The target is a single-stranded DNA-binding protein from the phage Lauvirus lau218, possibly one domain of it. Its site combines strands bearing aromatic and basic side chains, a loop carrying a tryptophan, and a helical patch.

Target sequence: MKNNNKKIEAFLTPTGTAMWASIIEPNKKFNADGVYMIDIQFDLETIDVVKKMLEKQRDDFLEVCLEDGTIKGAKANKVVVADVLRETEDKDGNLTGGVYIKAKQYTKTWDGKPQKVTIVDASGRVLQNFKKLVGNGSQVRAKLYPKPYYMASTNTVGISLRINAVQIIDLIEFSSNGQGSDFEAVEGGFTDNNDNIMANFGNVADEVKEPAMVADANF

The binder is a 120-residue nanobody, starting as: QVQLVETGGGLVQAGGSLRLSCAASGNFSSLKIMGWFRQAPGKQRELVAAISSDGKAYYADSVKGRFTISRDNTKGSVYLQMNSLKPEDTAVYYCAADDDEGSSDDYNYWGRGTQVTVSS

Predicted structure:
């Protein structure tokens, strides 16, 4: 491909901690076709180069939108610039000093052909027919495509991340016979007063799993 | 780069019809894909229909046979004819466009959206 064609170039993340990964089977909670999803946590210093690269791509796209009139008039002074990373929180909402990215892959192309996330082992070999579910705490690297966007409904410029491949460095296997949100079974009468029934794909703290449409900021 | 403006939304009774229009302006000759997405409250945005610059169309299963997408490359316009509307079609409909035919539904440009409400 000649460099005269504008195309989105993939990048590799550093090694990070996978959370809420649905990269083997798509998450169908809010979409019948399902969406492959992963959060990847990092220390701030570990991801800083990627952060700056994504901010530059987002900001360059904003500048072009302003120059060519994609964003006009009074809206040009009020553009919302979406953050490229999210900050980790403990269960009380306090910042913990880490960051994470959210990345998605659709199960179909624009013309309806099926697609999947490519899984790669620690030696760099593509795994065919990999079926093990990736549990929270797994160490991974991801090959991601950044896609700058402008959303006129919210006057927002941002960047979304699409998953091409995930390299599994250390697997914590998600087991259907264990507690899916890592809740330990409680014996005796305490089990009767705990009505938190979570699916194996759910968060241990019930509502910590965030719906993808909370703010439509995923686009 | 491209500006997208949707028109044609509104309130309609079940079984009725609406036609959505989206006008692209700016450098729209480079657009490879144009399409319509929708988002109902509490749901993720979903593809409704897409059409390539050579006229190949794709439809979500939920709208096949009821909706028709068409495109006028000389005007940079895309249209969605919606027939036999159901209450489940109630959503904000977004026009979107992309300058690449990649394997993804992540588009560069998104319109403001137009509300479609189907009452029973």
């Amino acid at each position: 491909m000649k460099n005269n064609n504008k195309k989105i170039e993939a990048f590799l993340t550093p090694t990070g901690t996978a959370m809420w990964a649905s990269i083997i089977e798509p998450n169908k909670k809010f979409n019948a076709d399902g969406v492959y999803m992963i959060d990847i946590q990092f220390d701030l210093e570990t991801i800083d180069v990627v952060k700056k690269m994504l901010e530059k791509q987002r900001d360059d796209f904003l500048e072009v939108c302003l120059e060519d009139g994609t964003i006009k008039g009074a809206k040009a002074n009020k553009v919302v610039v979406a953050d490229v990373l999210r900050e980790t929180e403990d269960k009380d909402g306090n910042l913990t000093g880490g960051v994470y990215i959210k990345a998605k892959q659709y199960t179909k192309t624009w013309d309806g052909k099926p697609q999947k996330v490519t899984i790669v082992d620690a030696s760099g070999r593509v795994l065919q027919n990999f079926k093990k579910l990736v549990g929270n705490g797994s160490q991974v690297r991801a090959k991601l495509y950044p896609k700058p966007y402008y959303m006129a409904s919210t006057n927002t410029v941002g960047i979304s991340l699409r998953i091409n491949a995930v390299q599994i460095i250390d697997l914590i296997e998600f087991s259907s016979n264990g507690q899916g949100s890592d809740f330990e079974a409680v014996e005796g009468g305490f089990t009767d007063n705990n009505d938190n029934i979570m699916a194996n794909f759910g968060n241990v703290a019930d509502e910590v799993k965030e719906p993808a449409m909370v703010a439509d900021a995923n686009f | 780069q491209v500006q997208l403006v949707e028109t044609g939304g509104g309130l309609v009774q079940a079984g009725g019809s609406l036609r959505l229009s989206c006008a692209a302006s700016g450098n729209f000759s480079s657009l490879k894909i144009m399409g319509w997405f929708r988002q109902a409250p509490g749901k993720q945005r979903e593809l409704v229909a897409a059409i390539s610059s050579d006229g190949k169309a794709y439809y979500a299963d939920s709208v096949k046979g009821r909706f028709t997408i068409s495109r006028d490359n000389t005007k940079g316009s895309v249209y969605l004819q919606m027939n036999s509307l159901k209450p489940e079609d109630t959503a904000v409909y977004y026009c979107a466009a992309d300058d690449d035919e990649g394997s993804s539904d992540d588009y560069n440009y998104w319109g403001r959206g137009t509300q479609v409400t189907v009452s029973s």

Structures and outcomes alike are computed, so every change in binding is a prediction rather than a measurement. Numbering runs sequentially along each chain, not by an antibody scheme. Each round makes replacements in the template, the best design so far, and is judged against it.

## Round 1: A50L

The binder's Ala50, in CDR2, rests against the target's loop residue Trp110. What happens with the larger leucine?

Result: A predicted loss, and the template stays. The variant cannot be placed reliably, so crowding beside the tryptophan is only a possible explanation.

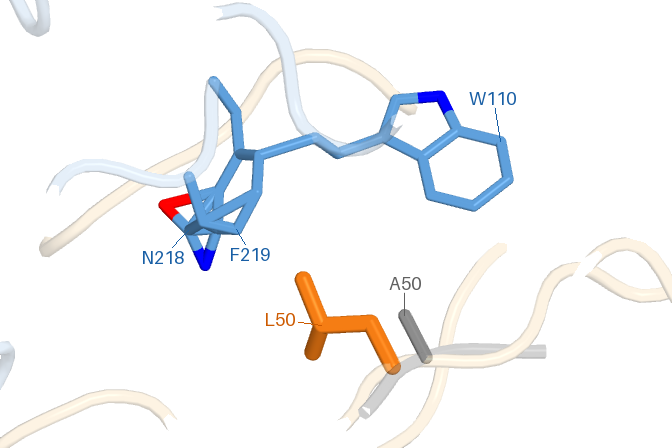
A50L near target Trp110, Asn218 and Phe219, with the old side chain gray, the new one orange and target residues blue. The close-ups each come from a single predicted structure, whose polar contacts are dashed; the text goes by what most predictions agree on, which may be fewer bonds.

## Round 2: Y109Q

In CDR3, Tyr109 lies against target Phe61 and Thr70. How does glutamine fare in place of this ring?

Result: Predicted binding is about level, and the replacement is not kept. Gln109 only grazes target Tyr150, while binder Gln1 now meets target Phe61, perhaps compensating.

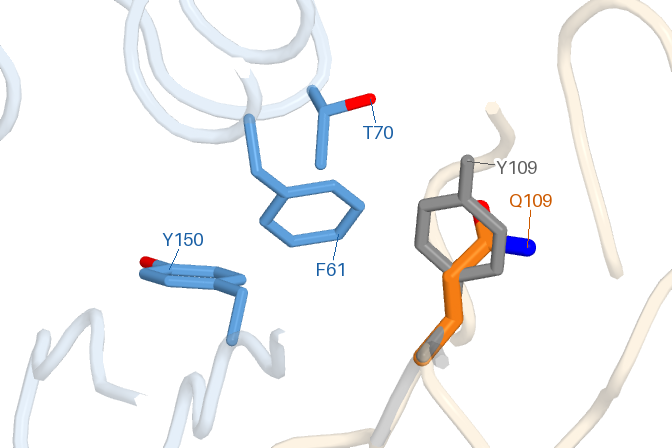
Y109Q with target Phe61, Thr70 and Tyr150.

## Round 3: D98W

Asp98 of CDR3 forms a salt bridge with Lys147 on a target strand. What does tryptophan do here?

Result: It brings a predicted loss and is dropped. No dependable binding arrangement emerges; the missing charge or the added bulk could be responsible.

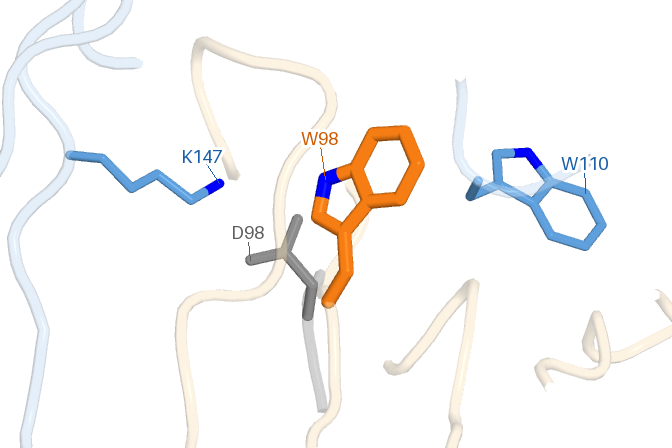
D98W with target Trp110 and Lys147.

## Round 4: I33V+D106G

Ile33 of CDR1 touches target Trp110, while Asp106 of CDR3 leans on target Lys147 and hydrogen-bonds to it through the backbone. What if both shrink?

Result: The pair gives a predicted loss and is set aside. Its placement is uncertain, leaving no contacts to tell us which replacement matters.

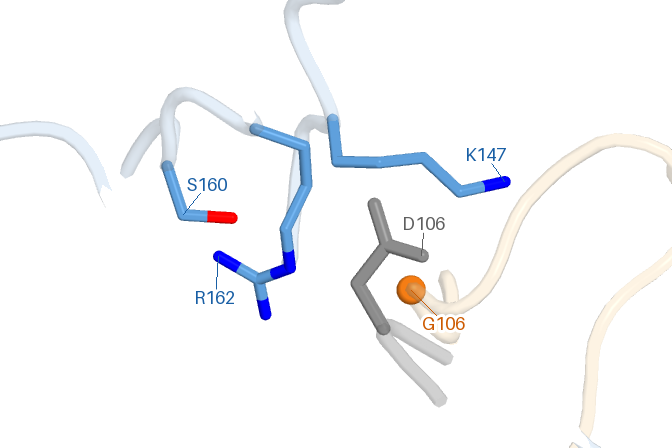
D106G with target Lys147, Ser160 and Arg162.

## Round 5: S52W+S103T

Ser52 of CDR2 sits against target Trp110, and the backbone of CDR3's Ser103 hydrogen-bonds to target Gln115. What follows from enlarging both serines?

Result: A large predicted loss leaves the template as it is. The complex has no trustworthy geometry. Tryptophan may be too bulky, or threonine's branch may disturb CDR3.

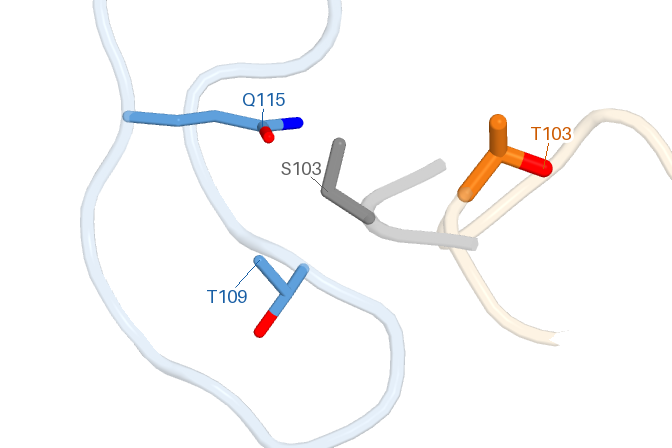
S103T, laid onto the template's pose, with target Thr109 and Gln115.

## Round 6: I33M+D100E

Binder Ile33 contacts target Trp110, whereas Asp100 of CDR3 has no consistent partner. How do methionine and glutamate compare?

Result: A predicted gain, and both enter the template. Met33 keeps the tryptophan contact, and Glu100 brushes target Lys7 and Lys147, though binder Asp106 loses its backbone bond to the latter. The longer acid may reach positive charge more easily, but neither replacement is tested alone.

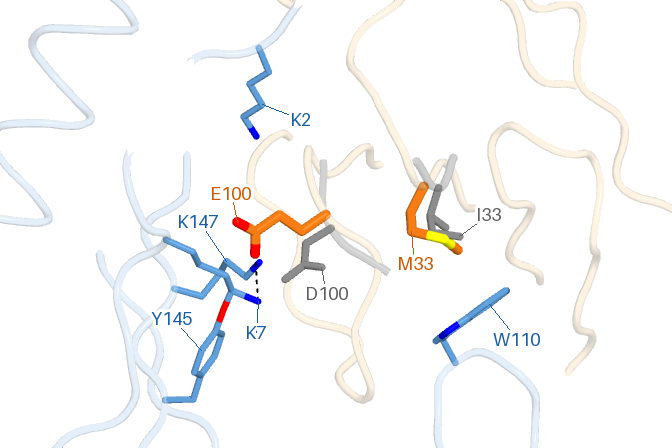
I33M+D100E with target Lys2, Lys7, Trp110, Tyr145 and Lys147.

## Round 7: D105G

Asp105 of CDR3 presses against target Tyr106. What happens when its side chain is removed?

Result: The predicted gain is large, and Gly105 is carried forward. It scarcely meets the tyrosine, but the binder shifts. Its Ser103 hydrogen-bonds to target Lys147, and its Ser104 touches target Tyr106 and bonds to the backbone of target Lys108. Binder Asp61 also leaves the like-charged target Asp33, while some framework contacts go. Glycine's flexibility probably lets neighboring residues settle against the target.

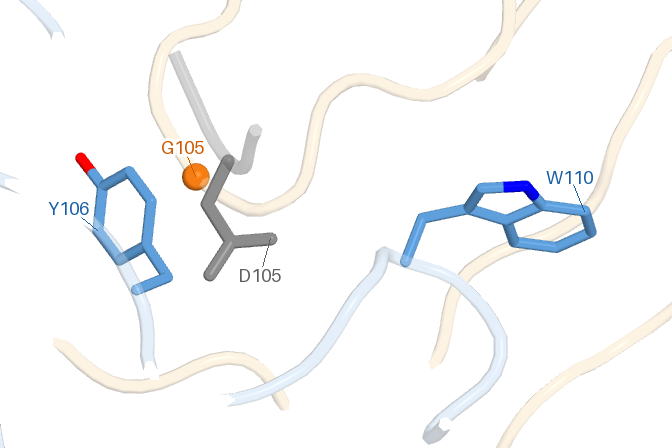
D105G with target Tyr106 and Trp110.

## Round 8: M33V+E101Y

Binder Met33 lies on target Trp110, and Glu101 of CDR3 makes no lasting contact. What comes of shortening one and making the other aromatic?

Result: This pair becomes the template, with a predicted gain. Val33 and Tyr101 both contact target Trp110. Binder Gly102 gains a backbone hydrogen bond with that residue, and binder Ala50 meets it as Tyr58 withdraws. The new ring plausibly helps enclose the tryptophan, though the credit cannot be divided.

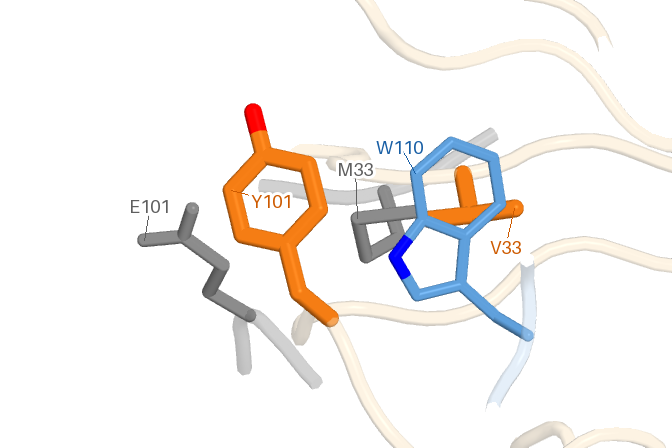
M33V+E101Y with target Trp110.

## Round 9: D106E+N108T

Binder Asp106 now touches target Tyr106 and Lys147, bonds to that lysine and forms a salt bridge with target Arg162. CDR3's Asn108 hydrogen-bonds to the target backbone at Pro148 and Tyr150. What do two fairly conservative replacements do?

Result: They produce a predicted loss and are discarded. Glu106 retains the salt bridge. Thr108 keeps the bond to target Tyr150 and meets Phe61, but lacks the bond to Pro148. Binder Ser103 also loses its bond to target Arg162, suggesting that this polar network depends on exact geometry.

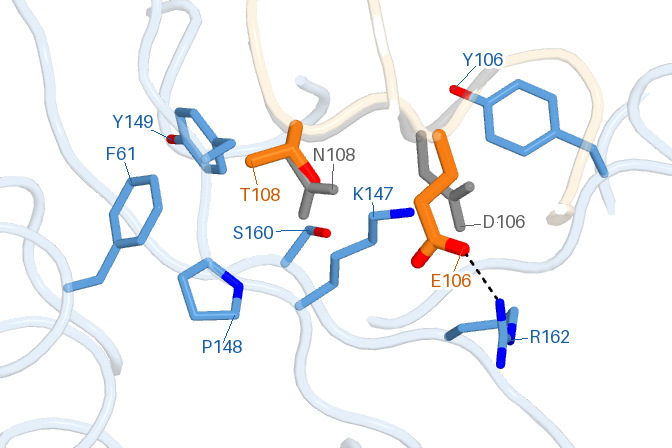
D106E+N108T with target Phe61, Tyr106, Lys147, Pro148, Tyr149, Ser160 and Arg162.

## Round 10: Y58F+Y109F

Tyr58 of CDR2 covers target Asp111 and Gly112, and binder Tyr109 adjoins target Phe61 and Thr70. Do their hydroxyl groups matter?

Result: There is essentially no predicted change, and the template keeps its tyrosines. Both phenylalanines preserve those contacts, so the rings appear sufficient.

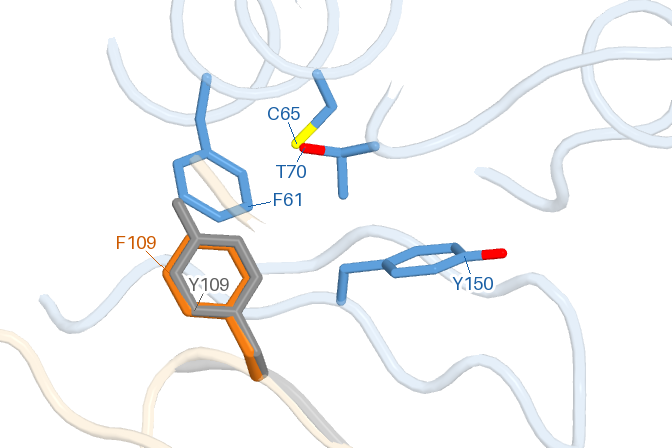
Y109F with target Phe61, Cys65, Thr70 and Tyr150.

## Round 11: Y58V+D98E

Binder Tyr58 rests on target Asp111 and Gly112, while binder Asp98 pairs with target Lys147. What if the ring becomes valine and the acid lengthens?

Result: A large predicted loss, so neither is kept. No convincing placement is found. Valine may fall short of the target loop, or glutamate may misplace the charge.

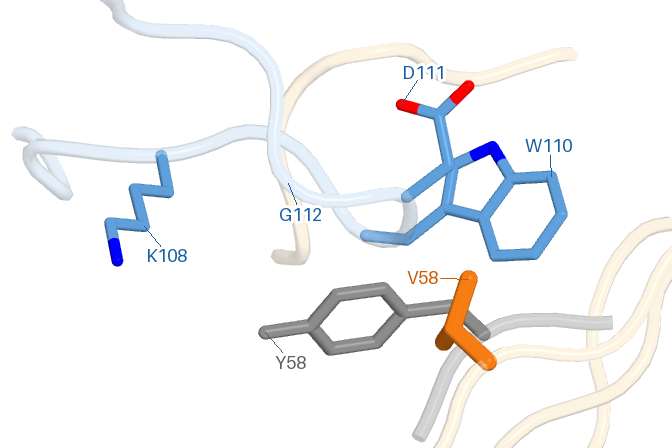
Y58V with target Lys108, Trp110, Asp111 and Gly112.

## Round 12: G102S+Y107R

In CDR3, Gly102 bonds backbone to backbone with target Trp110, and Tyr107 skims target Trp110 and Tyr149. How do serine and arginine fare?

Result: The template stands, as the predicted loss is large. Ser102 keeps the bond, and Arg107 keeps the light contacts while also approaching target Lys147. However, binder Glu100 loses its salt bridge to target Arg162, and binder Ser103 its bonds to target Gln105 and Gln115. Added positive charge or reduced flexibility may unsettle the loop.

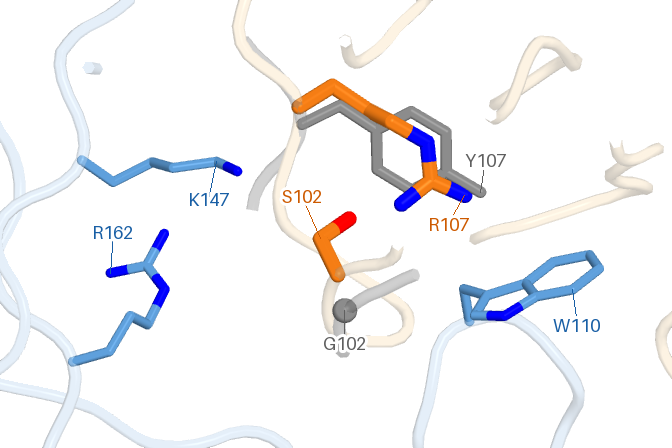
G102S+Y107R with target Trp110, Lys147 and Arg162.

## Round 13: V33Y+S104Y

Binder Val33 touches target Trp110, and binder Ser104 lies against target Lys108, hydrogen-bonding to its backbone. What does a tyrosine at each position bring?

Result: A predicted loss, and both are left behind. Tyr33 still meets the tryptophan. Tyr104 contacts target Tyr106, Lys108 and Thr109 and bonds to target Asp33, but gives up the backbone bonds. Binder Glu100 loses its salt bridges and Tyr101 its tryptophan contact, so the added bulk seems to displace useful neighbors.

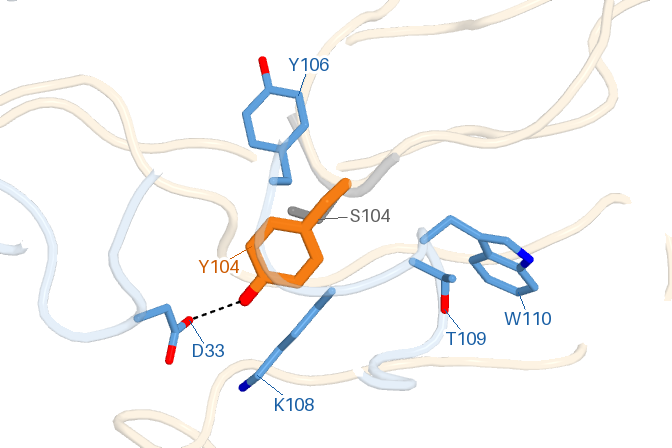
S104Y with target Asp33, Tyr106, Lys108, Thr109 and Trp110.

## Round 14: Y58K

The ring of binder Tyr58 lies over target Asp111 and Gly112. What happens with a lysine beside that aspartate?

Result: Lysine yields a predicted loss and is not adopted. It touches target Asp111 without forming a salt bridge and no longer reaches Gly112. A flat ring probably suits this surface better, consistent with the phenylalanine and valine variants.

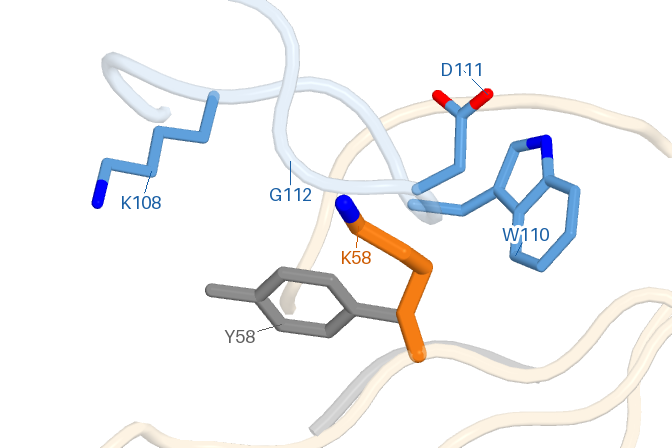
Y58K with target Lys108, Trp110, Asp111 and Gly112.

## Round 15: G102I+D106P

Binder Gly102 bonds to the backbone of target Trp110, and binder Asp106 engages target Tyr106, Lys147 and Arg162. How does CDR3 respond to two stiffer, nonpolar residues?

Result: With a large predicted loss, leaving the template unchanged. The binder's position is unresolved. Either replacement could distort the loop, and proline also removes an acid facing basic residues.

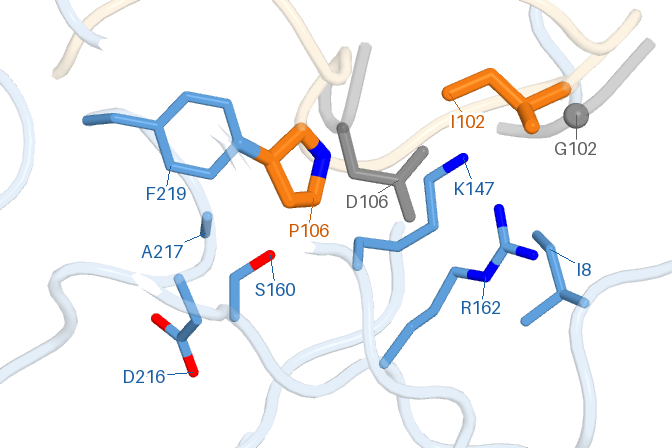
G102I+D106P with target Ile8, Lys147, Ser160, Arg162, Asp216, Ala217 and Phe219.

## Round 16: S104D

Binder Ser104 holds the backbone of target Lys108 through both its own backbone and its hydroxyl. What does aspartate do next to this lysine?

Result: The predicted loss is large, and serine stays. Asp104 keeps the backbone pairing but loses the side-chain bond, likely because a carboxylate cannot donate a hydrogen bond. Binder Ser103 also releases target Arg162, and binder Tyr109 leaves target Thr70.

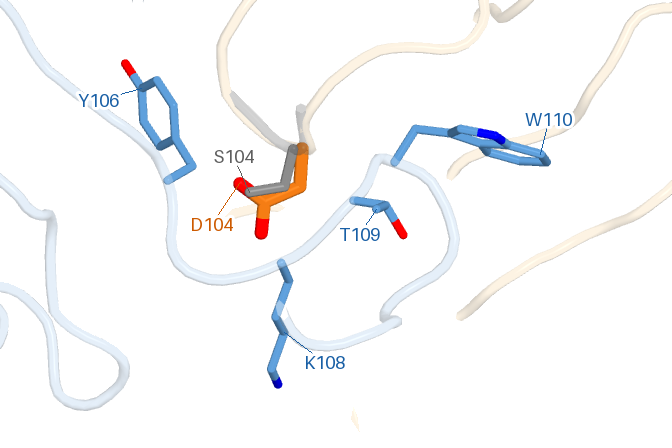
S104D with target Tyr106, Lys108, Thr109 and Trp110.

## What does this target want?

The best design is the template from round 8, carrying I33V+D100E+E101Y+D105G. It shows a large predicted gain over the start, and its interface is modelled with confidence.

Final sequence: QVQLVETGGGLVQAGGSLRLSCAASGNFSSLKVMGWFRQAPGKQRELVAAISSDGKAYYADSVKGRFTISRDNTKGSVYLQMNSLKPEDTAVYYCAADDEYGSSGDYNYWGRGTQVTVSS

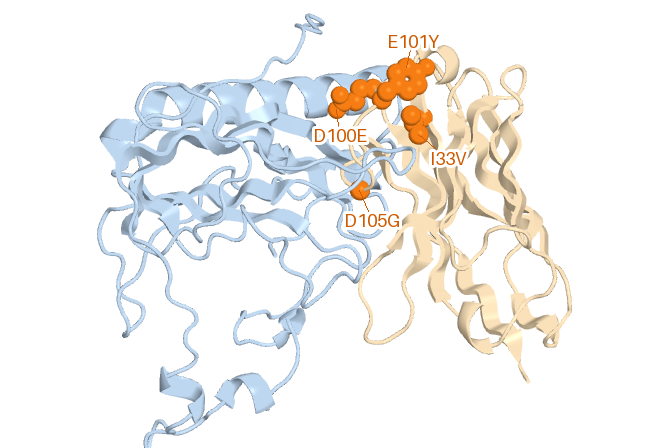
The final complex, with the target pale blue, the binder pale orange and side chains that differ from the start as orange spheres.

The predictions favor acids facing target Lys147 and Arg162: aspartate at binder positions 98 and 106, and glutamate at 100. Around target Trp110, they favor the binder's compact Val33, Ala50 and Ser52, together with the ring of Tyr101. Binder position 58 does best with an aromatic ring, with or without a hydroxyl, whereas 109 is more tolerant.

Much of the remaining interface involves backbone hydrogen bonds. Binder Gly102 and Ser104 pair with the target's tryptophan loop, while binder Asn108 and the binder's own framework Trp110 pair with target Tyr150. The predictions favor a small, flexible stretch in CDR3, particularly serine at 104 and glycine at 105. They disfavor extra bulk at binder position 50 and replacing the small hydroxyl side chain at 104. On the less direct evidence of paired replacements, they also argue against large rings at 33 or 52, stiffening CDR3, or adding positive charge near the target's basic patch.